Recognition of a Haloarcula Pcc1-like subunit by a minibinder

Target, the Pcc1-like subunit of the Haloarcula KEOPS complex: MTAPHRTYLTAEYDSADRARAIERSIRPEIDDIEGDRTTARLSRNGRQVELAVEAADLVALRAGINTWLTLRGVAEDALAGHS

Starting minibinder, 94 residues: DEEEELEEMMEEYVEILAKQKTSGKIIIKIYLELSDGRLLAQPIERMTVNGVVLIYSGFKLLPAGSTLEEVEEVYEEMAEEAEEAAEEAAEELA

Predicted complex (target, then binder):
Amino acid sequence: MTAPHRTYLTAEYDSADRARAIERSIRPEIDDIEGDRTTARLSRNGRQVELAVEAADLVALRAGINTWLTLRGVAEDALAGHS
Amino acid sequence: DEEEELEEMMEEYVEILAKQKTSGKIIIKIYLELSDGRLLAQPIERMTVNGVVLIYSGFKLLPAGSTLEEVEEVYEEMAEEAEEAAEEAAEELA
Repeated sequence: MTAPHRTYLTAEYDSADRARAIERSIRPEIDDIEGDRTTARLSRNGRQVELAVEAADLVALRAGINTWLTLRGVAEDALAGHS
Repeated sequence: DEEEELEEMMEEYVEILAKQKTSGKIIIKIYLELSDGRLLAQPIERMTVNGVVLIYSGFKLLPAGSTLEEVEEVYEEMAEEAEEAAEEAAEELA
């Protein structure tokens, strides 16, 4: 068995409250990142929202990272409109 | 090979980030274990300065046997370089 590819994606915000809001907006969508060949774990540490992704190959990893970047952008746009 | 594919992935990440409308600073740390044991650090920093989106990215492979602590140290050095470049760009935009 080849080792899985792993990545850690961290987005840092200007306040812990904003990071928490982003995390809560994204958490329901984590299943869109996960699949047969991909696992994801979302967490928040203070002002940082972190995603750990493990994937069986680079194609699956690329898809997971791209989805994360898109979901984060949508969440930020939505929350900026509510501030 | 894996290096070339990862460079293509980074270009795609930059395109996605450039199209986003968020303000503020976003730092993305990508740590990856390659099939041959090498470790990859791909820092990407997106920030908005005076209404202009700036994206700084890097790519560095560490030899097989490197530790995660060594990768994080390299990442911190690259992040510092990105911050310095952003400060210079902000002065030019101001």

The site combined a target strand, from H5 to E12, with a helical surface running from L58 to D77. The binder's first helix lay against target L58, R62, I65, N66 and L69, the following loop reached R72 and E76, and its first strand ran beside the target strand. All complexes described here were computed models, and the binding outcomes were predicted from them rather than measured. Each variant was made from the running best and compared with it.

1. The replacement I26V was predicted to strengthen binding. In the binder's strand, isoleucine had touched target A11 and R72; valine kept A11 and met target Y13 instead, while binder I28 took up contact with R72. The shorter branched side chain may have let the strand settle more comfortably. This variant became the running best.

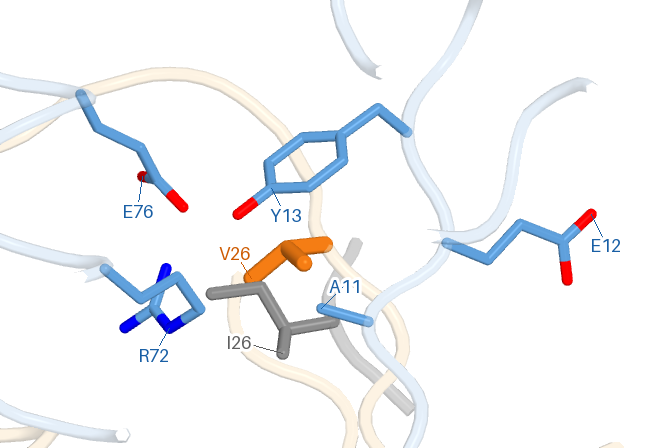
Binder I26V, with the old side chain in gray, the new one in orange, and target A11, Y13 and R72 in blue. Dashes in these pictures mark polar contacts in a single prediction; only those that persist from model to model count as bonds in the text.

2. With T22S, G24E and Y31R, the modelled interaction got stronger. In the binder's loop, E24 added a salt bridge to target R18 and contact with target Y13, where glycine had made no lasting contact. Binder S22 exchanged a hydrogen bond to target E76 for a backbone bond to D77, and R31 preserved the pairing with target Y8. The new charge pair was a plausible contributor, though not isolated. All three replacements were kept.

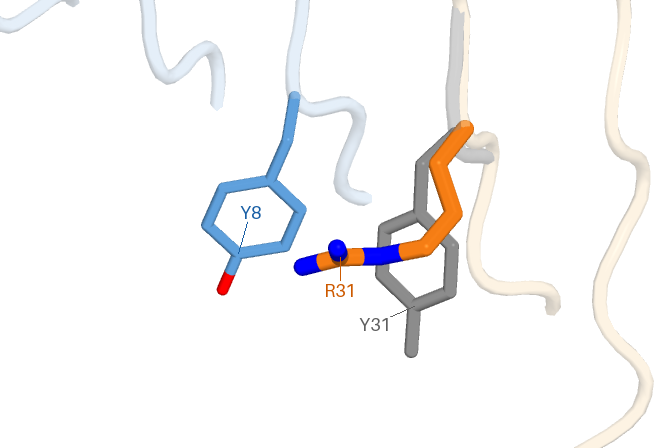
Binder Y31R beside target Y8.

3. A variant carrying L17E, K21R, I28V and K29Q was predicted to bind far worse and was dropped. Binder I28 had nestled among target A11, L69 and R72, while K21 and K29 had made backbone hydrogen bonds to target D77 and T10, respectively. The altered binder could not be placed reliably, so its contacts and the cause of the decline remained uncertain.

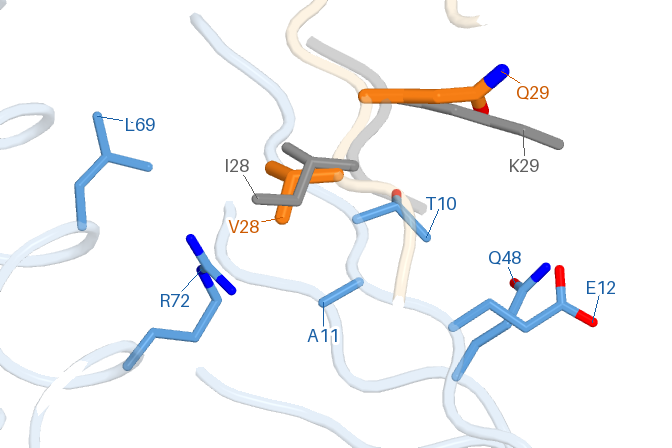
Binder I28V and K29Q with target T10, A11, L69 and R72.

4. Together, E24K, K25I and E33P were predicted to weaken binding greatly. Binder position 24 traded its salt bridge with target R18 for one with D14, and position 25 remained peripheral. Proline, which has no backbone amide hydrogen to donate, lost the backbone bond and salt bridge that binder E33 had made with target R6, possibly loosening the strand's end. None was retained.

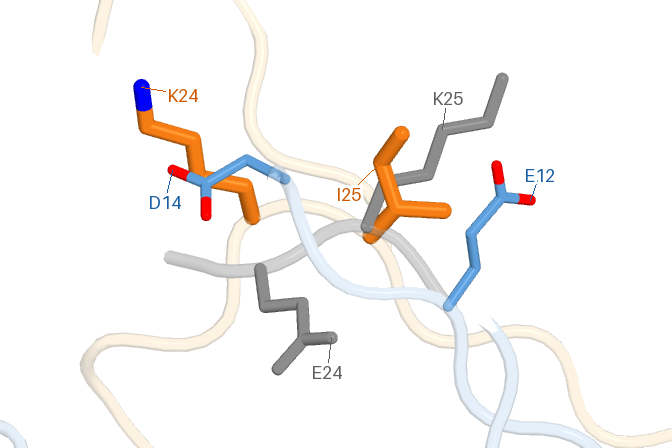
Binder E24K and K25I near target E12 and D14, with the old binder laid onto the new pose.

5. The combination E8Y, I30M and L32W made the modelled interaction much weaker. Tyrosine removed the binder helix's salt bridge from position 8 to target R62, and binder L6 and M9 lost touch with target L58. On the strand, M30 still met target L9, while W32 reached target T7 as well as L61. The helix's losses may have outweighed that gain, but no single replacement could be blamed. The variant was set aside.

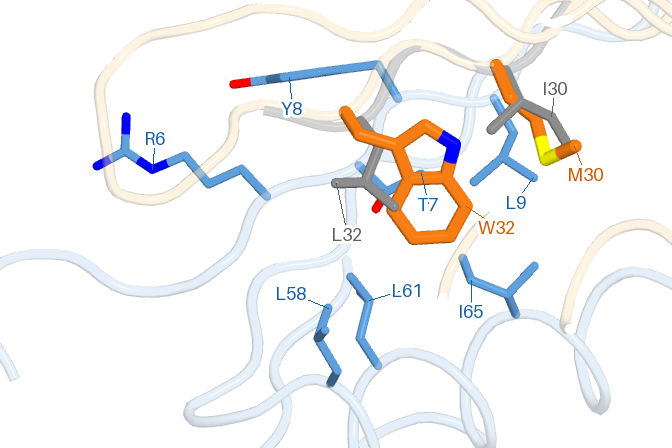
Binder L32W and I30M with target T7, L9, L58 and L61.

6. Predicted binding was essentially unchanged by E24D, K29R and I30E. The shorter acid at binder position 24 kept the salt bridge to target R18 but left target Y13. Binder R29 maintained backbone pairing with target T10, and E30 added a hydrogen bond to target T7 while still touching L9. The preserved charge pair and strand pairing probably explained the tolerance. The running best stood.

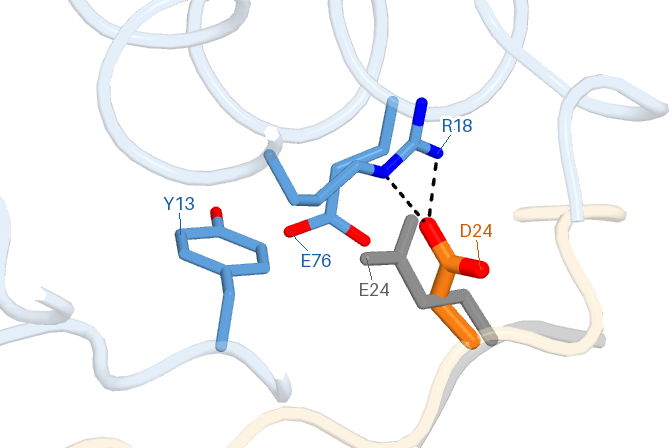
Binder E24D with target Y13, R18 and E76.

7. After Y13R, I30L and L32Y, the modelled interaction was about as strong as before. Binder R13 lay against target I65 and L69 as tyrosine had, and L30 kept target L9. The ring of binder Y32 extended beyond target L61 to T7 and I65, but the helix lost contacts with target L58 and the salt bridge from its E8 to target R62. Gains and losses may have cancelled, and nothing was carried forward.

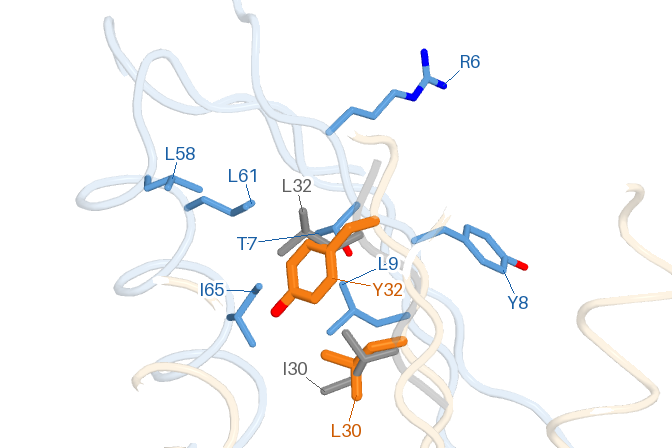
Binder L32Y and I30L with target T7, L9, L61 and I65.

8. The variant with Y13A, L32V, Y75F and A94Q was predicted to bind more tightly. Binder A13 and V32 only grazed target L69 and L61, respectively, where the larger residues had rested, and positions 75 and 94 had no lasting contact with the target. Binder E2 gained target L58, and S35 made a backbone hydrogen bond to target H5. These contacts did not readily explain the improvement. All four replacements entered the running best.

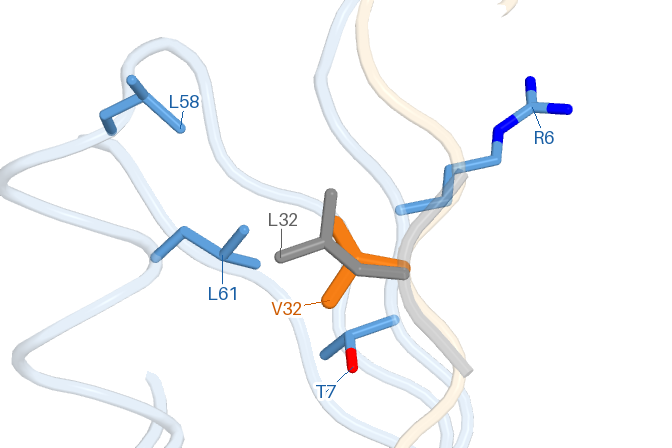
Binder L32V with target R6, T7 and L61.

9. E8K, K21M, V26A and E33V were together predicted to weaken binding. Binder K8 put a positive charge beside target R62, turning a salt bridge into a likely repulsion. Binder A26 lost valine's contacts with target A11 and Y13, and M21 lost the backbone bond to target D77, although V33 stayed paired with target R6. Any of these losses could have mattered, and the variant was discarded.

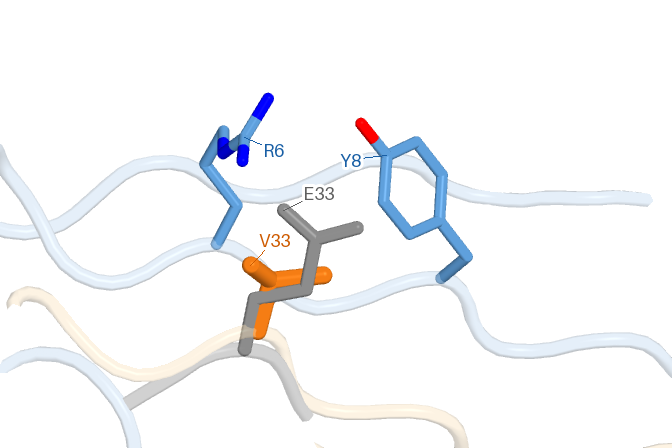
Binder E33V with target R6 and Y8.

10. With Q20H, V32Q and E33D, the binder was predicted to bind more weakly. Its Q20 had hydrogen-bonded to target R72 and E76, a pair suited to an amide that can both accept and donate; histidine bonded instead to D77 and the backbone of G73. Binder Q32 remained marginal, D33 lost contact with target Y8, and S35 released target H5. The cost could have arisen at either end of the strand, and none was kept.

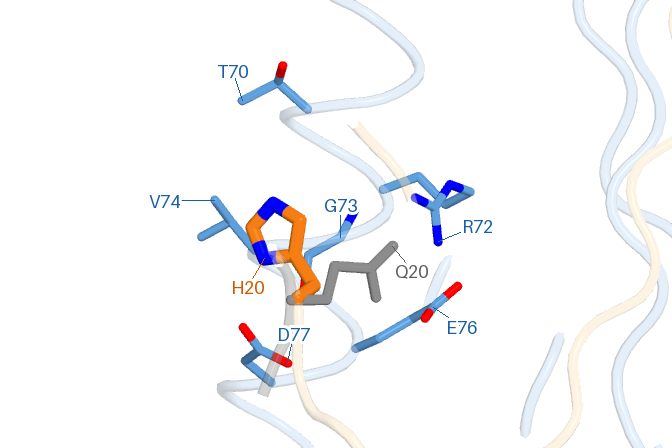
Binder Q20H with target R72, G73, V74, E76 and D77.

11. The modelled interaction got weaker with S22V, V26I, E33N and S35P. Binder V22 and P35 still touched target D77 and H5, respectively, but no longer made backbone hydrogen bonds to them. Binder I26 gave up target A11, and N33 gave up target Y8. Lost hydrogen bonding in the loops may have contributed, as may the return to isoleucine. The running best was unchanged.

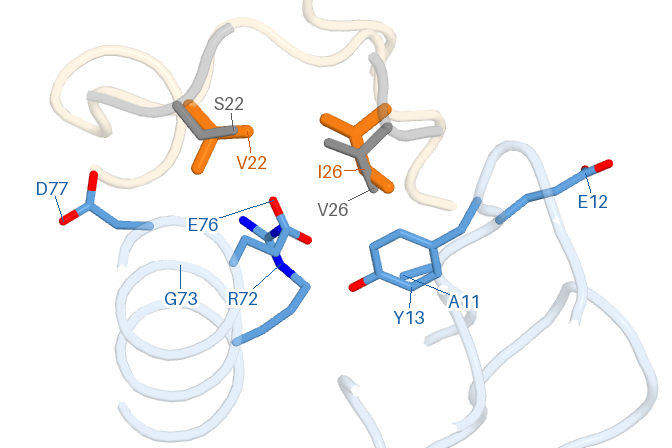
Binder V26I and S22V with target A11, Y13, E76 and D77.

12. On its own, V32W was predicted to strengthen binding. Valine had scarcely reached the target, whereas the indole lay against target T7, L61 and I65, spanning strand and helix. That coverage apparently outweighed the loss of binder S35's contacts, and W32 was kept. Tryptophan had also appeared in variant 5, whose decline may therefore have reflected its companion replacements or its different background, which included binder Y13.

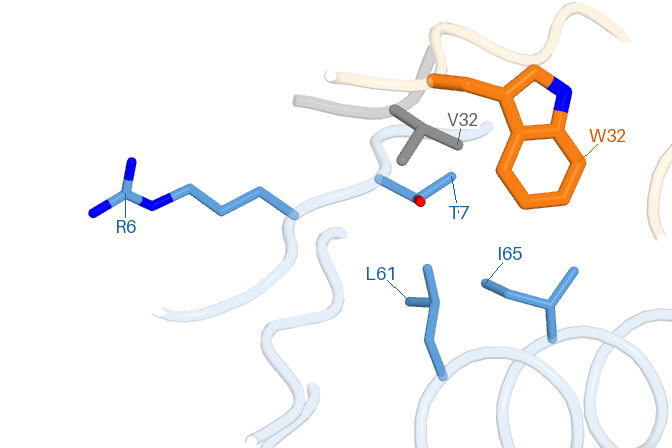
Binder V32W with target T7, L61 and I65.

13. The R31W variant was predicted to bind worse and was not retained. Both residues paired through the backbone with target Y8 and rested against it, so the contacts offered no explanation for the difference. The large ring found no additional partner at this strand position.

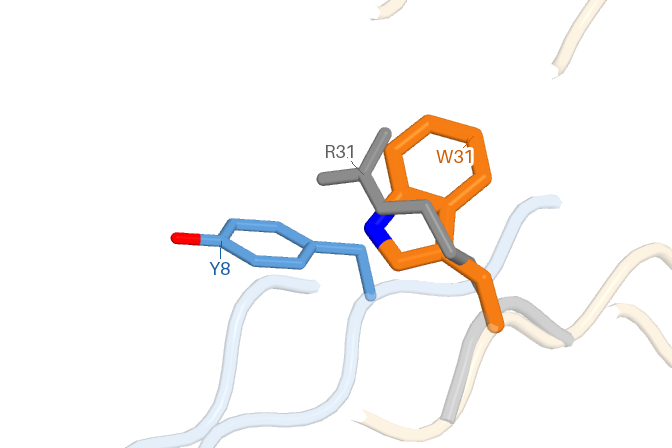
Binder R31W beside target Y8.

14. Combining S22H, R31W and E33W weakened the modelled interaction. The tryptophans spread over more of the target strand, including T7 and T10, but the salt bridge to target R6 disappeared. In the binder's loop, positions 21 and 22 lost their backbone bonds to target D77, and Q20 lost its bond to target E76. Broader aromatic contact seemed not to compensate, and the variant was dropped.

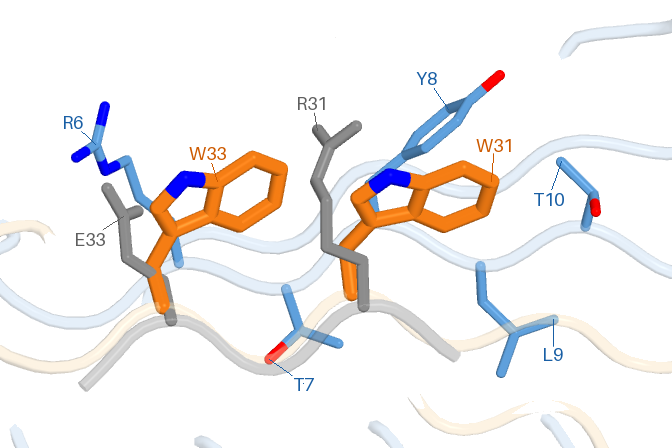
Binder R31W and E33W with target R6, T7, Y8 and T10.

15. R31L left predicted binding about the same. Leucine retained both the backbone pairing and the contact with target Y8, suggesting that binder position 31 did not need a positive charge. Arginine stayed in the running best.

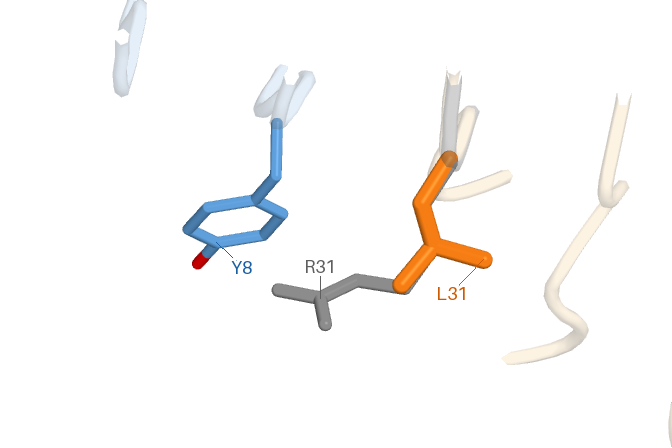
Binder R31L beside target Y8.

16. A binder bearing S22A, V26E, K29H and W32F was predicted to bind much more weakly. Its A22 let go of target D77, and F32 kept target T7 and I65 but lost L61; H29 preserved the backbone pairing. Binder E26 left target Y13 and formed a salt bridge with R72, though close to the like charge of E76. Lost nonpolar contact and repulsion were both plausible causes. None was adopted.

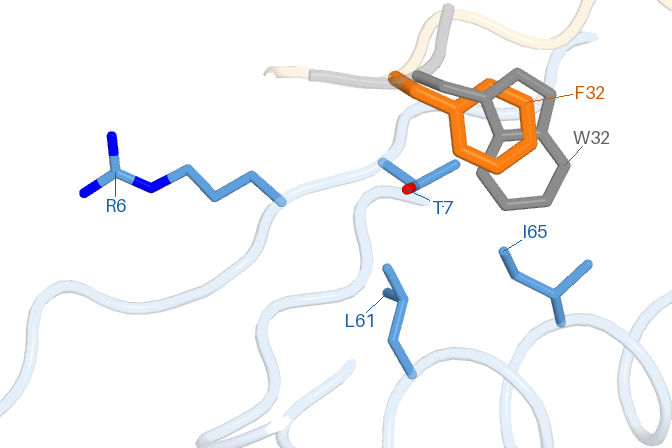
Binder W32F with target T7, L61 and I65.

17. The single replacement M9E was predicted to weaken binding sharply. From the binder's helix, methionine had lain against target L61 and R62. Glutamate formed a salt bridge with R62 but lost L61, and contacts shifted along the helix. The new charge pair probably could not repay the cost of drawing a carboxylate out of water into partly nonpolar surroundings. Methionine was retained.

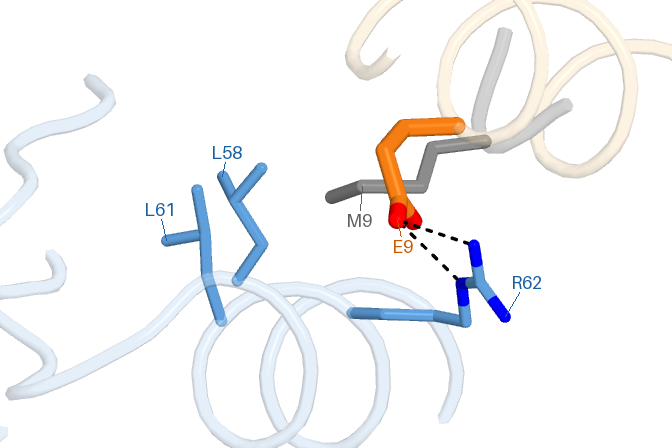
Binder M9E with target L58, L61 and R62.

18. With S22P, E24S and I30T, the modelled interaction held roughly level. Binder P22 lost target D77 and T30 only skimmed the target strand, while S24 replaced the salt bridge to target R18 with a hydrogen bond. New contacts from the binder's helix to target N66 and L69 may have offset the losses. The running best stood.

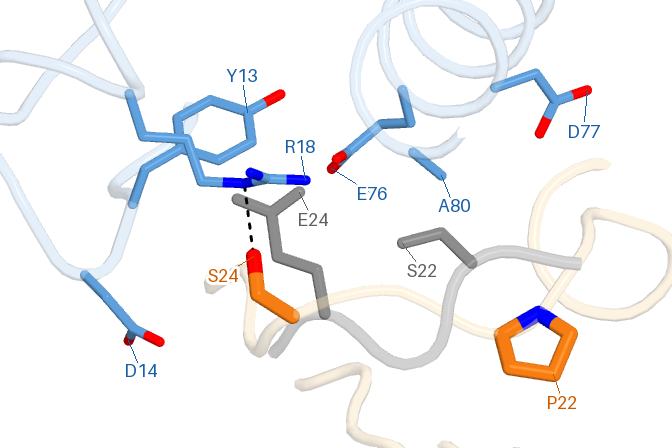
Binder E24S and S22P with target Y13, R18, E76 and D77.

19. E33I made no appreciable difference to predicted binding and was not adopted. Isoleucine gave up the salt bridge with target R6 but kept the backbone hydrogen bond and added contact with target Y8. The charge at this binder position thus appeared dispensable when those interactions were present.

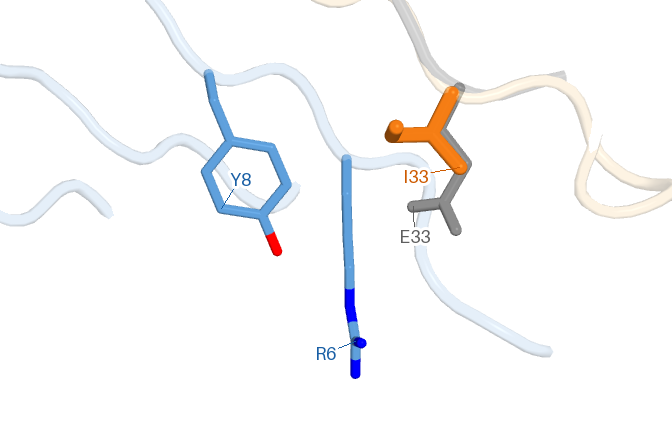
Binder E33I with target R6 and Y8.

The best design overall was variant 12, which differed from the start by Y13A, T22S, G24E, I26V, Y31R, L32W, Y75F and A94Q. It was predicted to bind far better than the starting binder, and its interface was modelled with confidence.

Final sequence: DEEEELEEMMEEAVEILAKQKSSEKVIIKIRWELSDGRLLAQPIERMTVNGVVLIYSGFKLLPAGSTLEEVEEVFEEMAEEAEEAAEEAAEELQ

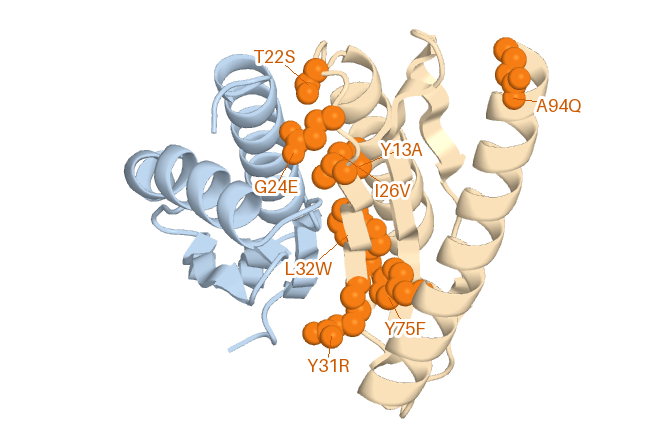
The whole final complex, with the target in pale blue, the binder in pale orange and side chains that differ from the start as orange spheres.

The predictions favored a binder that paired its backbone at positions 27, 29, 31 and 33 with target E12, T10, Y8 and R6. Between these, they favored nonpolar side chains: a compact valine at 26 against target Y13, the retained isoleucine at 28 against target A11 and R72, and tryptophan at 32 across target T7, L61 and I65. Binder position 30 was more tolerant, 31 accepted arginine or leucine, and 33 accepted glutamate or isoleucine.

On the binder's helix, the favored arrangement placed nonpolar M9 against target L61 and I16 against target L69, with acids at 8 and 12 facing target R62. In the loop, it had glutamine at 20 bonded to target R72 and E76, serine at 22 beside target D77, and an acid or other hydrogen-bond acceptor at 24 for target R18, although these preferences rested on combined replacements.

The clearest things to avoid were glutamate at binder position 9 and tryptophan at 31. With less certainty, the predictions also disfavored lysine at 8 or 24, alanine or glutamate at 26, and proline at 33, where the backbone paired with the target strand.